Researcher: How does a binder hold on to a surface crowded with acidic side chains, with a lysine and some nonpolar patches among them? That is the problem at this site on a helix-turn-helix type 11 domain-containing protein from Methanosarcinales.

The target sequence is: MEFFGTKNPVLKALDFLIDNEAYDHSKSDIARGAGISRTTLYNVWNVIEGNGVVVATRDVGRARMYKLNKKNPIVKKFMELDDVISDHCAPRAENEMPITVVR

The starting minibinder, 93 residues long, is: SSPRERFELLARLFLDPRLRERDPELYRRIVERLERAVAELLGDQGIPYVPESDPEARHLSLKYAIRRVRRRLDKGEISGERLAEVVARYLAQ

A model of the two together, with the target as the first chain:
Amino acid sequence: MEFFGTKNPVLKALDFLIDNEAYDHSKSDIARGAGISRTTLYNVWNVIEGNGVVVATRDVGRARMYKLNKKNPIVKKFMELDDVISDHCAPRAENEMPITVVR
Amino acid sequence: SSPRERFELLARLFLDPRLRERDPELYRRIVERLERAVAELLGDQGIPYVPESDPEARHLSLKYAIRRVRRRLDKGEISGERLAEVVARYLAQ
Repeated sequence: MEFFGTKNPVLKALDFLIDNEAYDHSKSDIARGAGISRTTLYNVWNVIEGNGVVVATRDVGRARMYKLNKKNPIVKKFMELDDVISDHCAPRAENEMPITVVR
Repeated sequence: SSPRERFELLARLFLDPRLRERDPELYRRIVERLERAVAELLGDQGIPYVPESDPEARHLSLKYAIRRVRRRLDKGEISGERLAEVVARYLAQ
């Protein structure tokens, strides 16, 4: 998120959804977790849902729950970019940074 | 619950600003445990050195390390057995 600045509500929502990819959330949960108002999220919701960034999972009372759609090619490419950005932004040792393969 | 579910539960608690605000001691213990777990899972490039005097940099470093672990798990670069070992060692009660 810091890489893109701190003001874009779509990017703020995506940052929250990536951080919380294991769970579903109401719109209210997404707005709160992303640090944006419910009105701001509402104004961009058609961009988020309309491009398939999230999928509806279930209804809990009056709230519909949503989860990051990791199967969407747009989301996949954004997560690949996020992976590169996250690695780039990590502080590095003064020596070489080895490639780690875990087995 | 599964080792992946336990990892994700602690990651969720770490990322919850309400927990950090209401129970900073528990937050610090979770940070320490997660840092050890992700360092083991990522190897020598685990958690970069961050001075203790910069708690926001420490938080961001761990946030991004967790993302790297998730990507390696999704790609199969960290086996489920390896994750289970690390979770049992650092993230079990």

Modeller: All the structures and outcomes here are computed predictions, and none has been confirmed by experiment.

Researcher: Does changing leucine 9 to alanine, in helix 1, make the binder stick better?

Modeller: No, predicted binding stays roughly where it was. Either side chain only grazes the target's Tyr23, so trimming it probably costs little, although the binder shifts position. The starting design remains the template, meaning the best design so far.

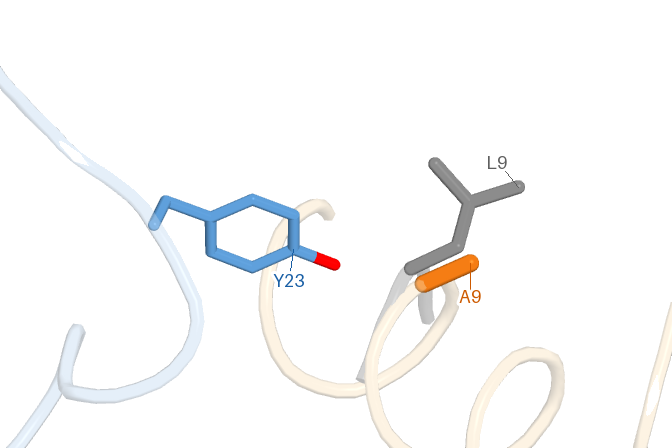
Leucine 9 to alanine beside target Tyr23, with the old side chain in gray, the new one in orange and the target residue in blue. Dashes in these pictures mark polar contacts in a single prediction; the description keeps to bonds found in a majority of the models.

Researcher: If the aspartate 44 to asparagine variant were built, would it beat the template?

Modeller: Probably not; they are predicted to be even, so the template stays. This helix 3 position makes no lasting target contact with either residue. The pose moves, and the binder's Tyr64 trades packing against target Ser86 for target Glu2, with no net benefit.

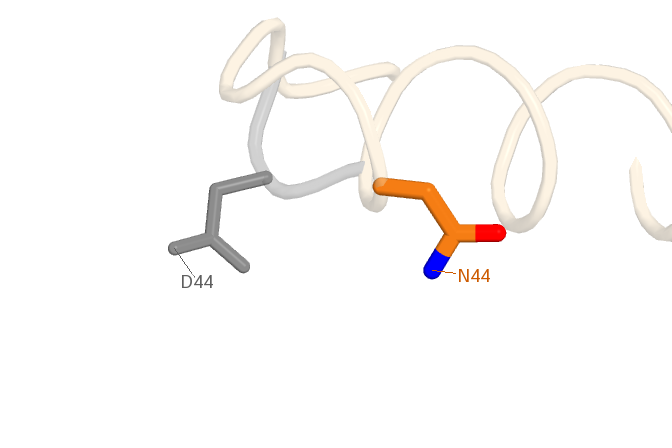
Aspartate 44 to asparagine, with the old binder laid onto the new pose and no target residue near enough to draw.

Researcher: Is the arginine 67 to valine version a better binder?

Modeller: No, it is predicted to be far poorer. From helix 4, Arg67 forms salt bridges with the target's Asp15, Asp19 and Asp82, hydrogen bonds to the Asp15 backbone and rests against Ile18. The variant cannot be placed reliably on the target, presumably because valine has neither the reach nor the charge for this acidic cluster.

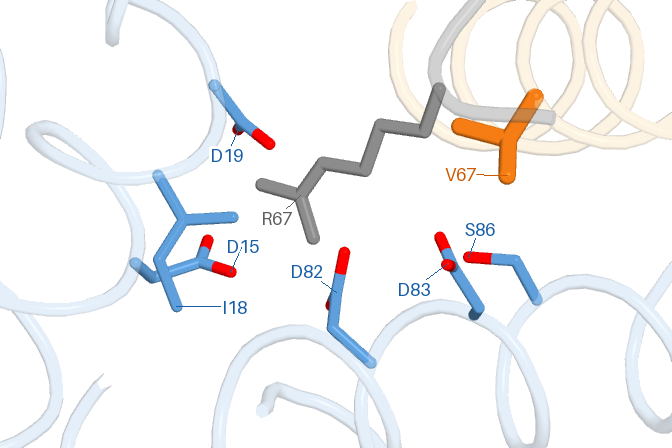
Arginine 67 to valine, with target Asp15, Ile18, Asp19 and Asp82.

Researcher: Is the aspartate 74 to serine variant expected to keep, gain or lose binding?

Modeller: It is expected to lose binding. Asp74, on binder helix 4, lies near the like-charged target Glu21 but pairs with target Lys70. The variant has no dependable pose, so I can only infer that the salt bridge is worth more than relief from the repulsion.

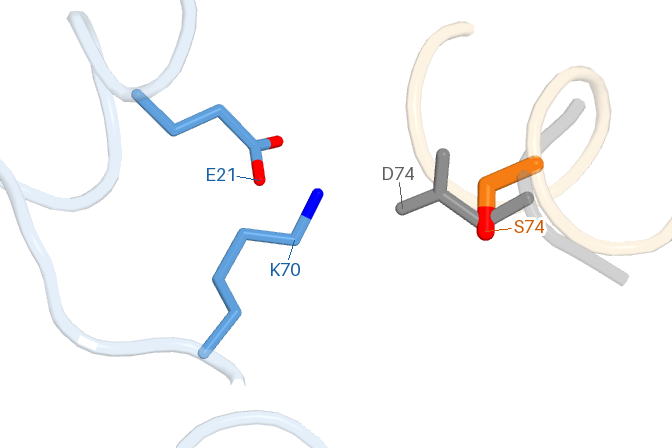
Aspartate 74 to serine, with target Glu21 and Lys70.

Researcher: Does mutating arginine 68 to alanine tighten binding?

Modeller: No, it makes predicted binding worse. Arg68, also on helix 4, only brushes the target's Asp83, Ser86 and Asp87, and the variant's placement is uncertain. Such light contacts hardly explain the loss, though a positive charge near those aspartates may help even without close pairing.

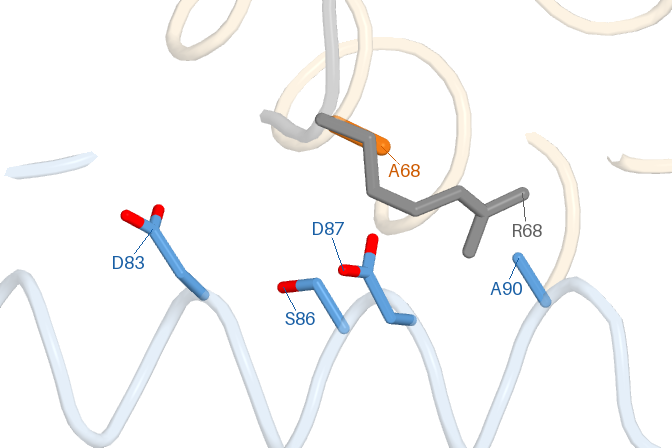
Arginine 68 to alanine, with target Asp83, Ser86, Asp87 and Ala90.

Researcher: Would a variant changing arginine 71 to glutamate outdo the template?

Modeller: Probably not; it is predicted to fall far short. Arg71 on helix 4 bridges to target Glu21 and lies against Asp83, despite the target's positive Lys70 nearby. No trustworthy pose emerges with glutamate, which would plausibly be repelled by both acids.

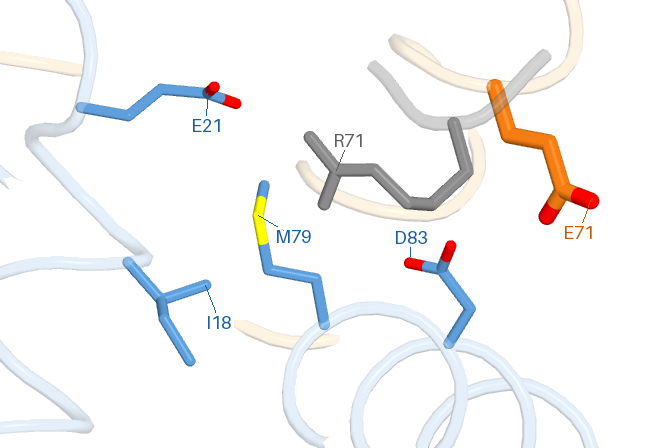
Arginine 71 to glutamate, with target Ile18, Glu21, Met79 and Asp83.

Researcher: Is the glutamate 8 to aspartate version better than the template?

Modeller: Yes, it is the better binder in the predictions and becomes the template. Glu8 on helix 1 touches target Ala22 and makes a backbone hydrogen bond with Tyr23, but sits close to the target's negative Glu21. The shorter aspartate keeps only the Ala22 contact. Reduced repulsion may be the benefit, apparently enough to offset the binder's Arg70 also losing its salt bridge to target Glu21 and its hydrogen bond to the Ile18 backbone.

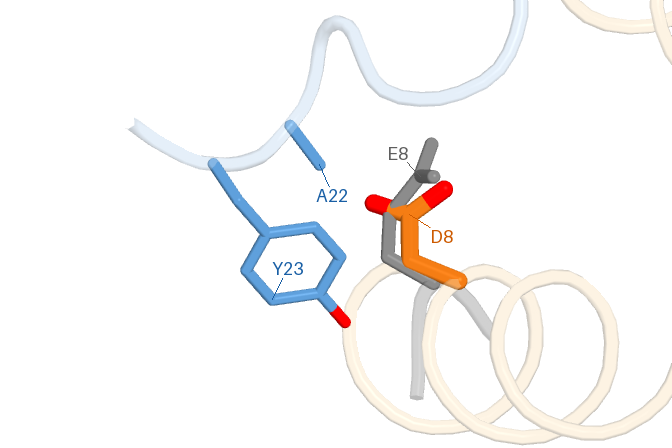
Glutamate 8 to aspartate, with target Ala22 and Tyr23.

Researcher: Should I expect leucine 15 to phenylalanine to keep, gain or lose binding?

Modeller: Expect a large gain, and the mutation joins Asp8 in the template. Both residues pack from helix 1 against target Asp19, so the contacts alone don't account for the difference. A broad, flat ring may cover that part of the target better than branched leucine.

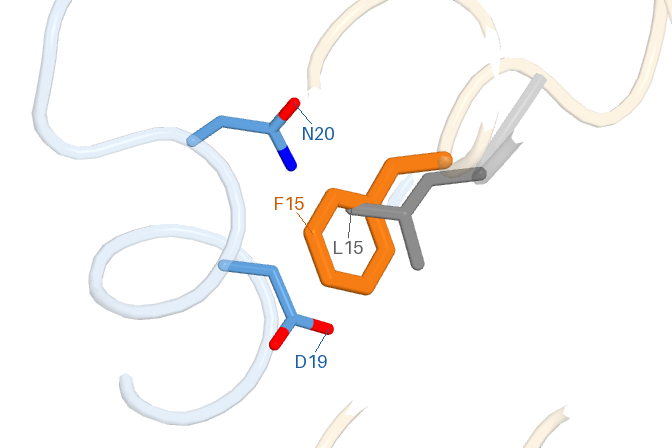
Leucine 15 to phenylalanine, with target Asp19 and Asn20.

Researcher: Does glutamate 52 to methionine help the binder stick?

Modeller: Yes, it improves predicted binding and is carried forward. Glu52, in a binder loop, has no stable partner, whereas methionine settles against Pro91 in a target loop. The pose shifts, bringing binder Val50 onto target Pro91 and Arg92, while binder Tyr64 gains packing with target Ala90 and loses a hydrogen bond to target Glu2. A flexible nonpolar side chain probably suits the proline ring better than a carboxylate does.

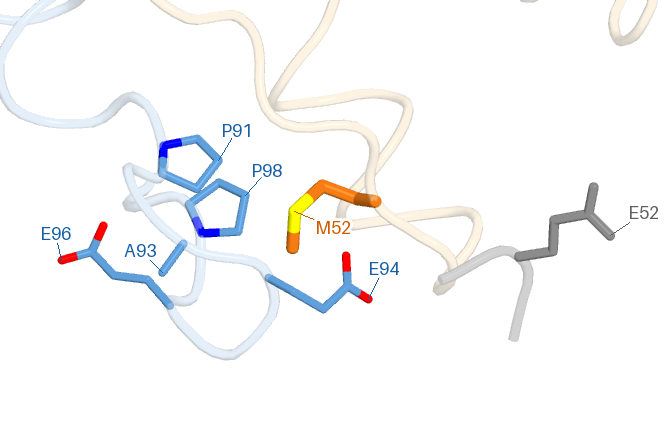
Glutamate 52 to methionine, with the old binder laid onto the new pose near target Pro91, Ala93, Glu94, Glu96 and Pro98.

Researcher: Assuming the arginine 72 to glutamine variant were made, would it beat this template?

Modeller: Probably not; its modelled binding is much weaker. In the template, Arg72 on helix 4 forms a salt bridge with target Asp83, while neutral glutamine finds no lasting contact. Binder Val50 also leaves target Pro91 and Arg92, and binder Tyr64 leaves target Cys89, suggesting that the charge pair helps hold this packing in place.

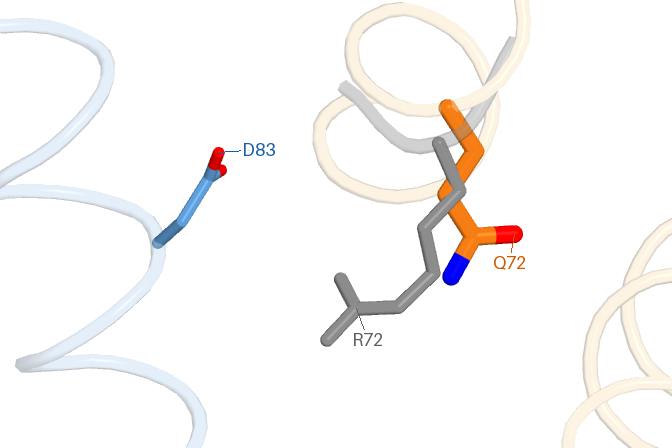
Arginine 72 to glutamine, with target Asp83.

Researcher: Does methionine 52 to leucine give a better binder?

Modeller: No, they are predicted to be on par, and methionine stays. Leucine only skims target Pro91. Binder Ser61 loses its contact with that proline, and binder Tyr64 comes away from target Cys89 and Ala90. New polar contacts may compensate: Tyr64 hydrogen bonds to target Glu2, and binder Arg72 pairs with target Asp87.

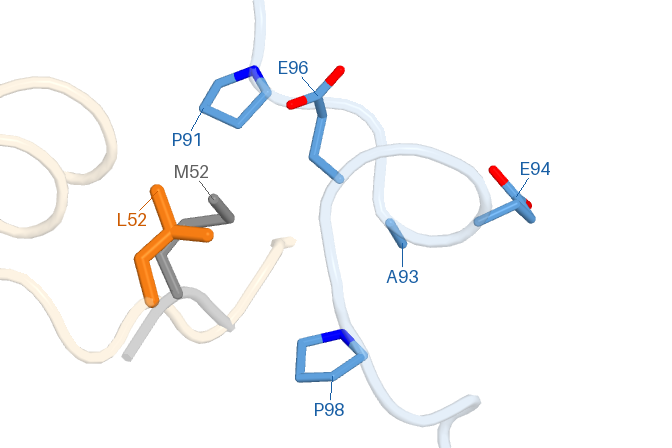
Methionine 52 to leucine, with target Pro91, Ala93, Glu94, Glu96 and Pro98.

Researcher: With phenylalanine 15 to histidine, is binding likely to hold, rise or fall?

Modeller: It is predicted to hold, leaving the template unchanged. Histidine lies against target Asp19 as phenylalanine does, although binder Tyr64 loses touch with target Ala90. This fits the idea that a flat ring matters more here than hydrophobicity alone.

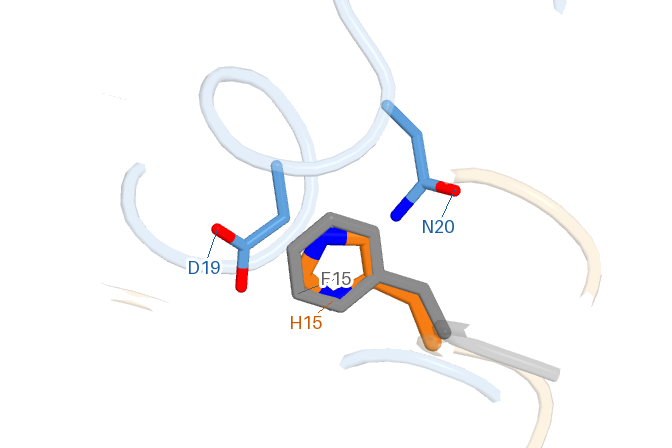
Phenylalanine 15 to histidine, with target Asp19 and Asn20.

Researcher: Does arginine 12 to glutamate strengthen the binder's grip?

Modeller: No, it weakens predicted binding. Both residues rest on target Tyr23 from helix 1. Binder Tyr64 loses target Ala90, but that also happens at no evident cost in the histidine variant. The likelier cause is the change from positive to negative charge facing an acidic target.

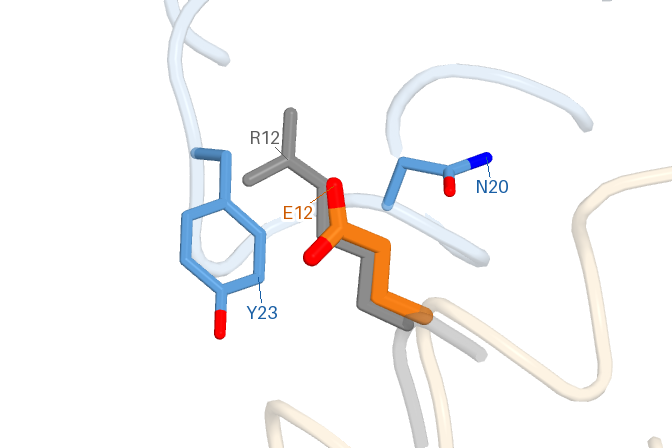
Arginine 12 to glutamate, with target Asn20 and Tyr23.

Researcher: Would the arginine 67 to tyrosine variant bind better than the template, if built?

Modeller: Probably not; it is predicted to fall far behind, with no reliable pose. Tyrosine is large and can donate a hydrogen bond, but cannot replace arginine's salt bridges to target Asp15, Asp19 and Asp82. Taken with valine, it suggests that this position needs positive charge on a long, flexible side chain.

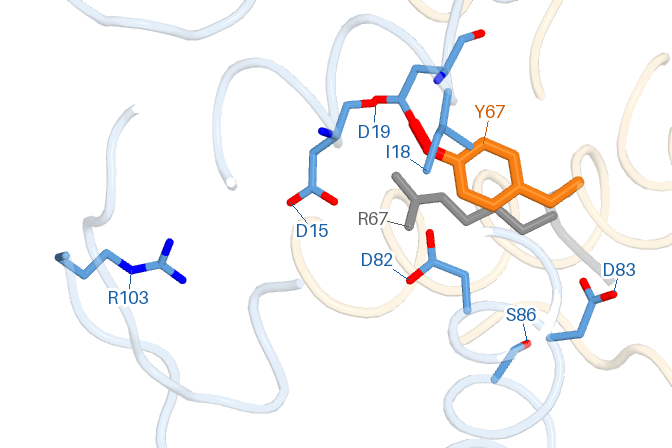
Arginine 67 to tyrosine, with target Asp15, Ile18, Asp19 and Asp82.

Researcher: Is the phenylalanine 15 to alanine version the better binder?

Modeller: No, it is modelled as a much poorer one. Alanine no longer reaches target Asp19. Binder Ser61 also loses target Pro91, and binder Tyr64 loses target Cys89 and Ala90. A new salt bridge from binder Arg72 to target Asp87 apparently cannot make up for the missing ring.

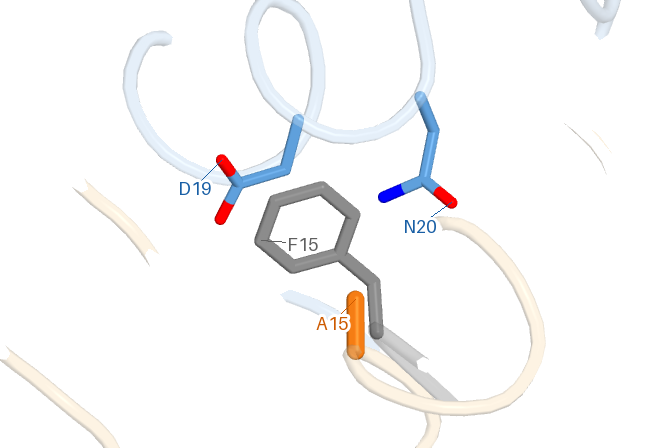
Phenylalanine 15 to alanine, with target Asp19 and Asn20.

Researcher: Is lysine 63 to leucine expected to keep, gain or lose binding?

Modeller: A large loss is expected. Lys63 on helix 4 pairs with target Asp15 and Asp19 and also packs against the latter. The variant has no convincing bound arrangement. Leucine might supply some packing, but would probably leave those carboxylates short of a countercharge.

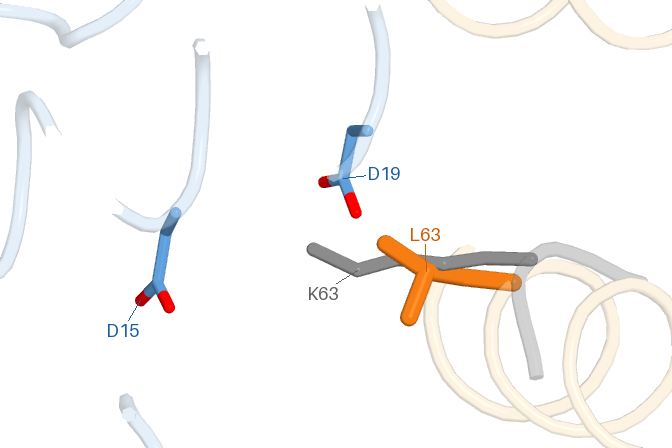
Lysine 63 to leucine, with target Asp15 and Asp19.

Researcher: Does phenylalanine 15 to tyrosine make the binder stick better?

Modeller: No, predicted binding is worse, so phenylalanine stays. Tyrosine still meets target Asp19, and binder Tyr64 loses target Ala90 just as it does with histidine, so the contacts leave the drop unexplained. The added hydroxyl may make the side chain too long for this spot.

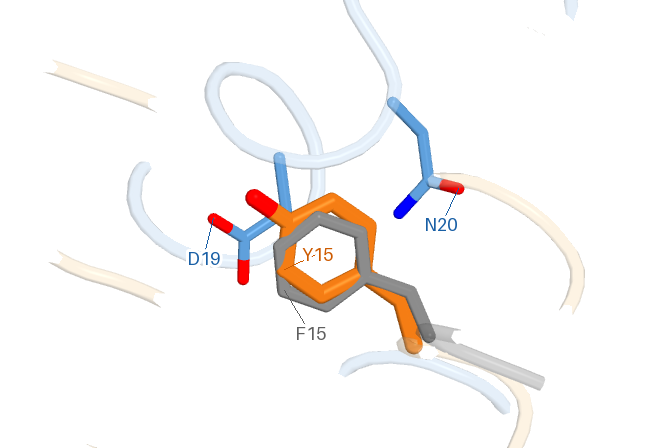
Phenylalanine 15 to tyrosine, with target Asp19 and Asn20.

Researcher: Which design is best overall?

Modeller: The one combining glutamate 8 to aspartate, leucine 15 to phenylalanine and glutamate 52 to methionine. It is predicted to bind far better than the starting design, and its interface is modelled with confidence.

Its sequence is: SSPRERFDLLARLFFDPRLRERDPELYRRIVERLERAVAELLGDQGIPYVPMSDPEARHLSLKYAIRRVRRRLDKGEISGERLAEVVARYLAQ

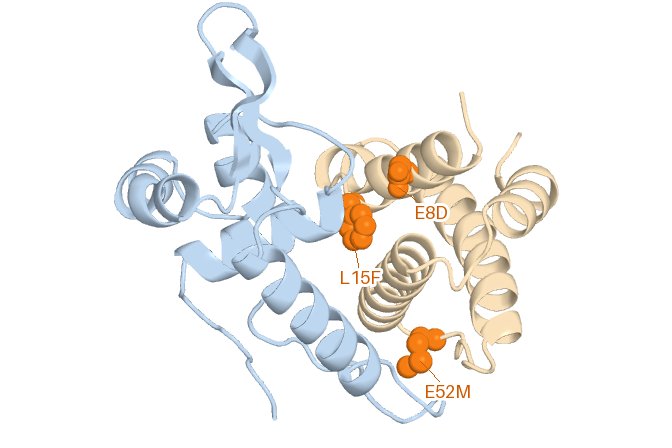
The whole final complex, with the target in pale blue, the binder in pale orange and the changed side chains Asp8, Phe15 and Met52 as orange spheres.

Researcher: What does this target want from a binder?

Modeller: The predictions favor long, positive side chains along binder helix 4. Lys63 and Arg67 serve the target's acidic cluster around Asp15 and Asp19, while binder Arg68, Arg71 and Arg72 pair with target Asp87, Glu21 and Asp83, respectively. Binder Asp74 is a useful exception, facing the target's Lys70.

Around that charged core, they favor a short aspartate at binder position 8, arginine over glutamate at 12, a phenylalanine or histidine ring at 15, and a nonpolar methionine or leucine at 52, near target Pro91. They argue against neutralizing or reversing the paired charges on helix 4, and against either shrinking position 15 to alanine or extending it to tyrosine.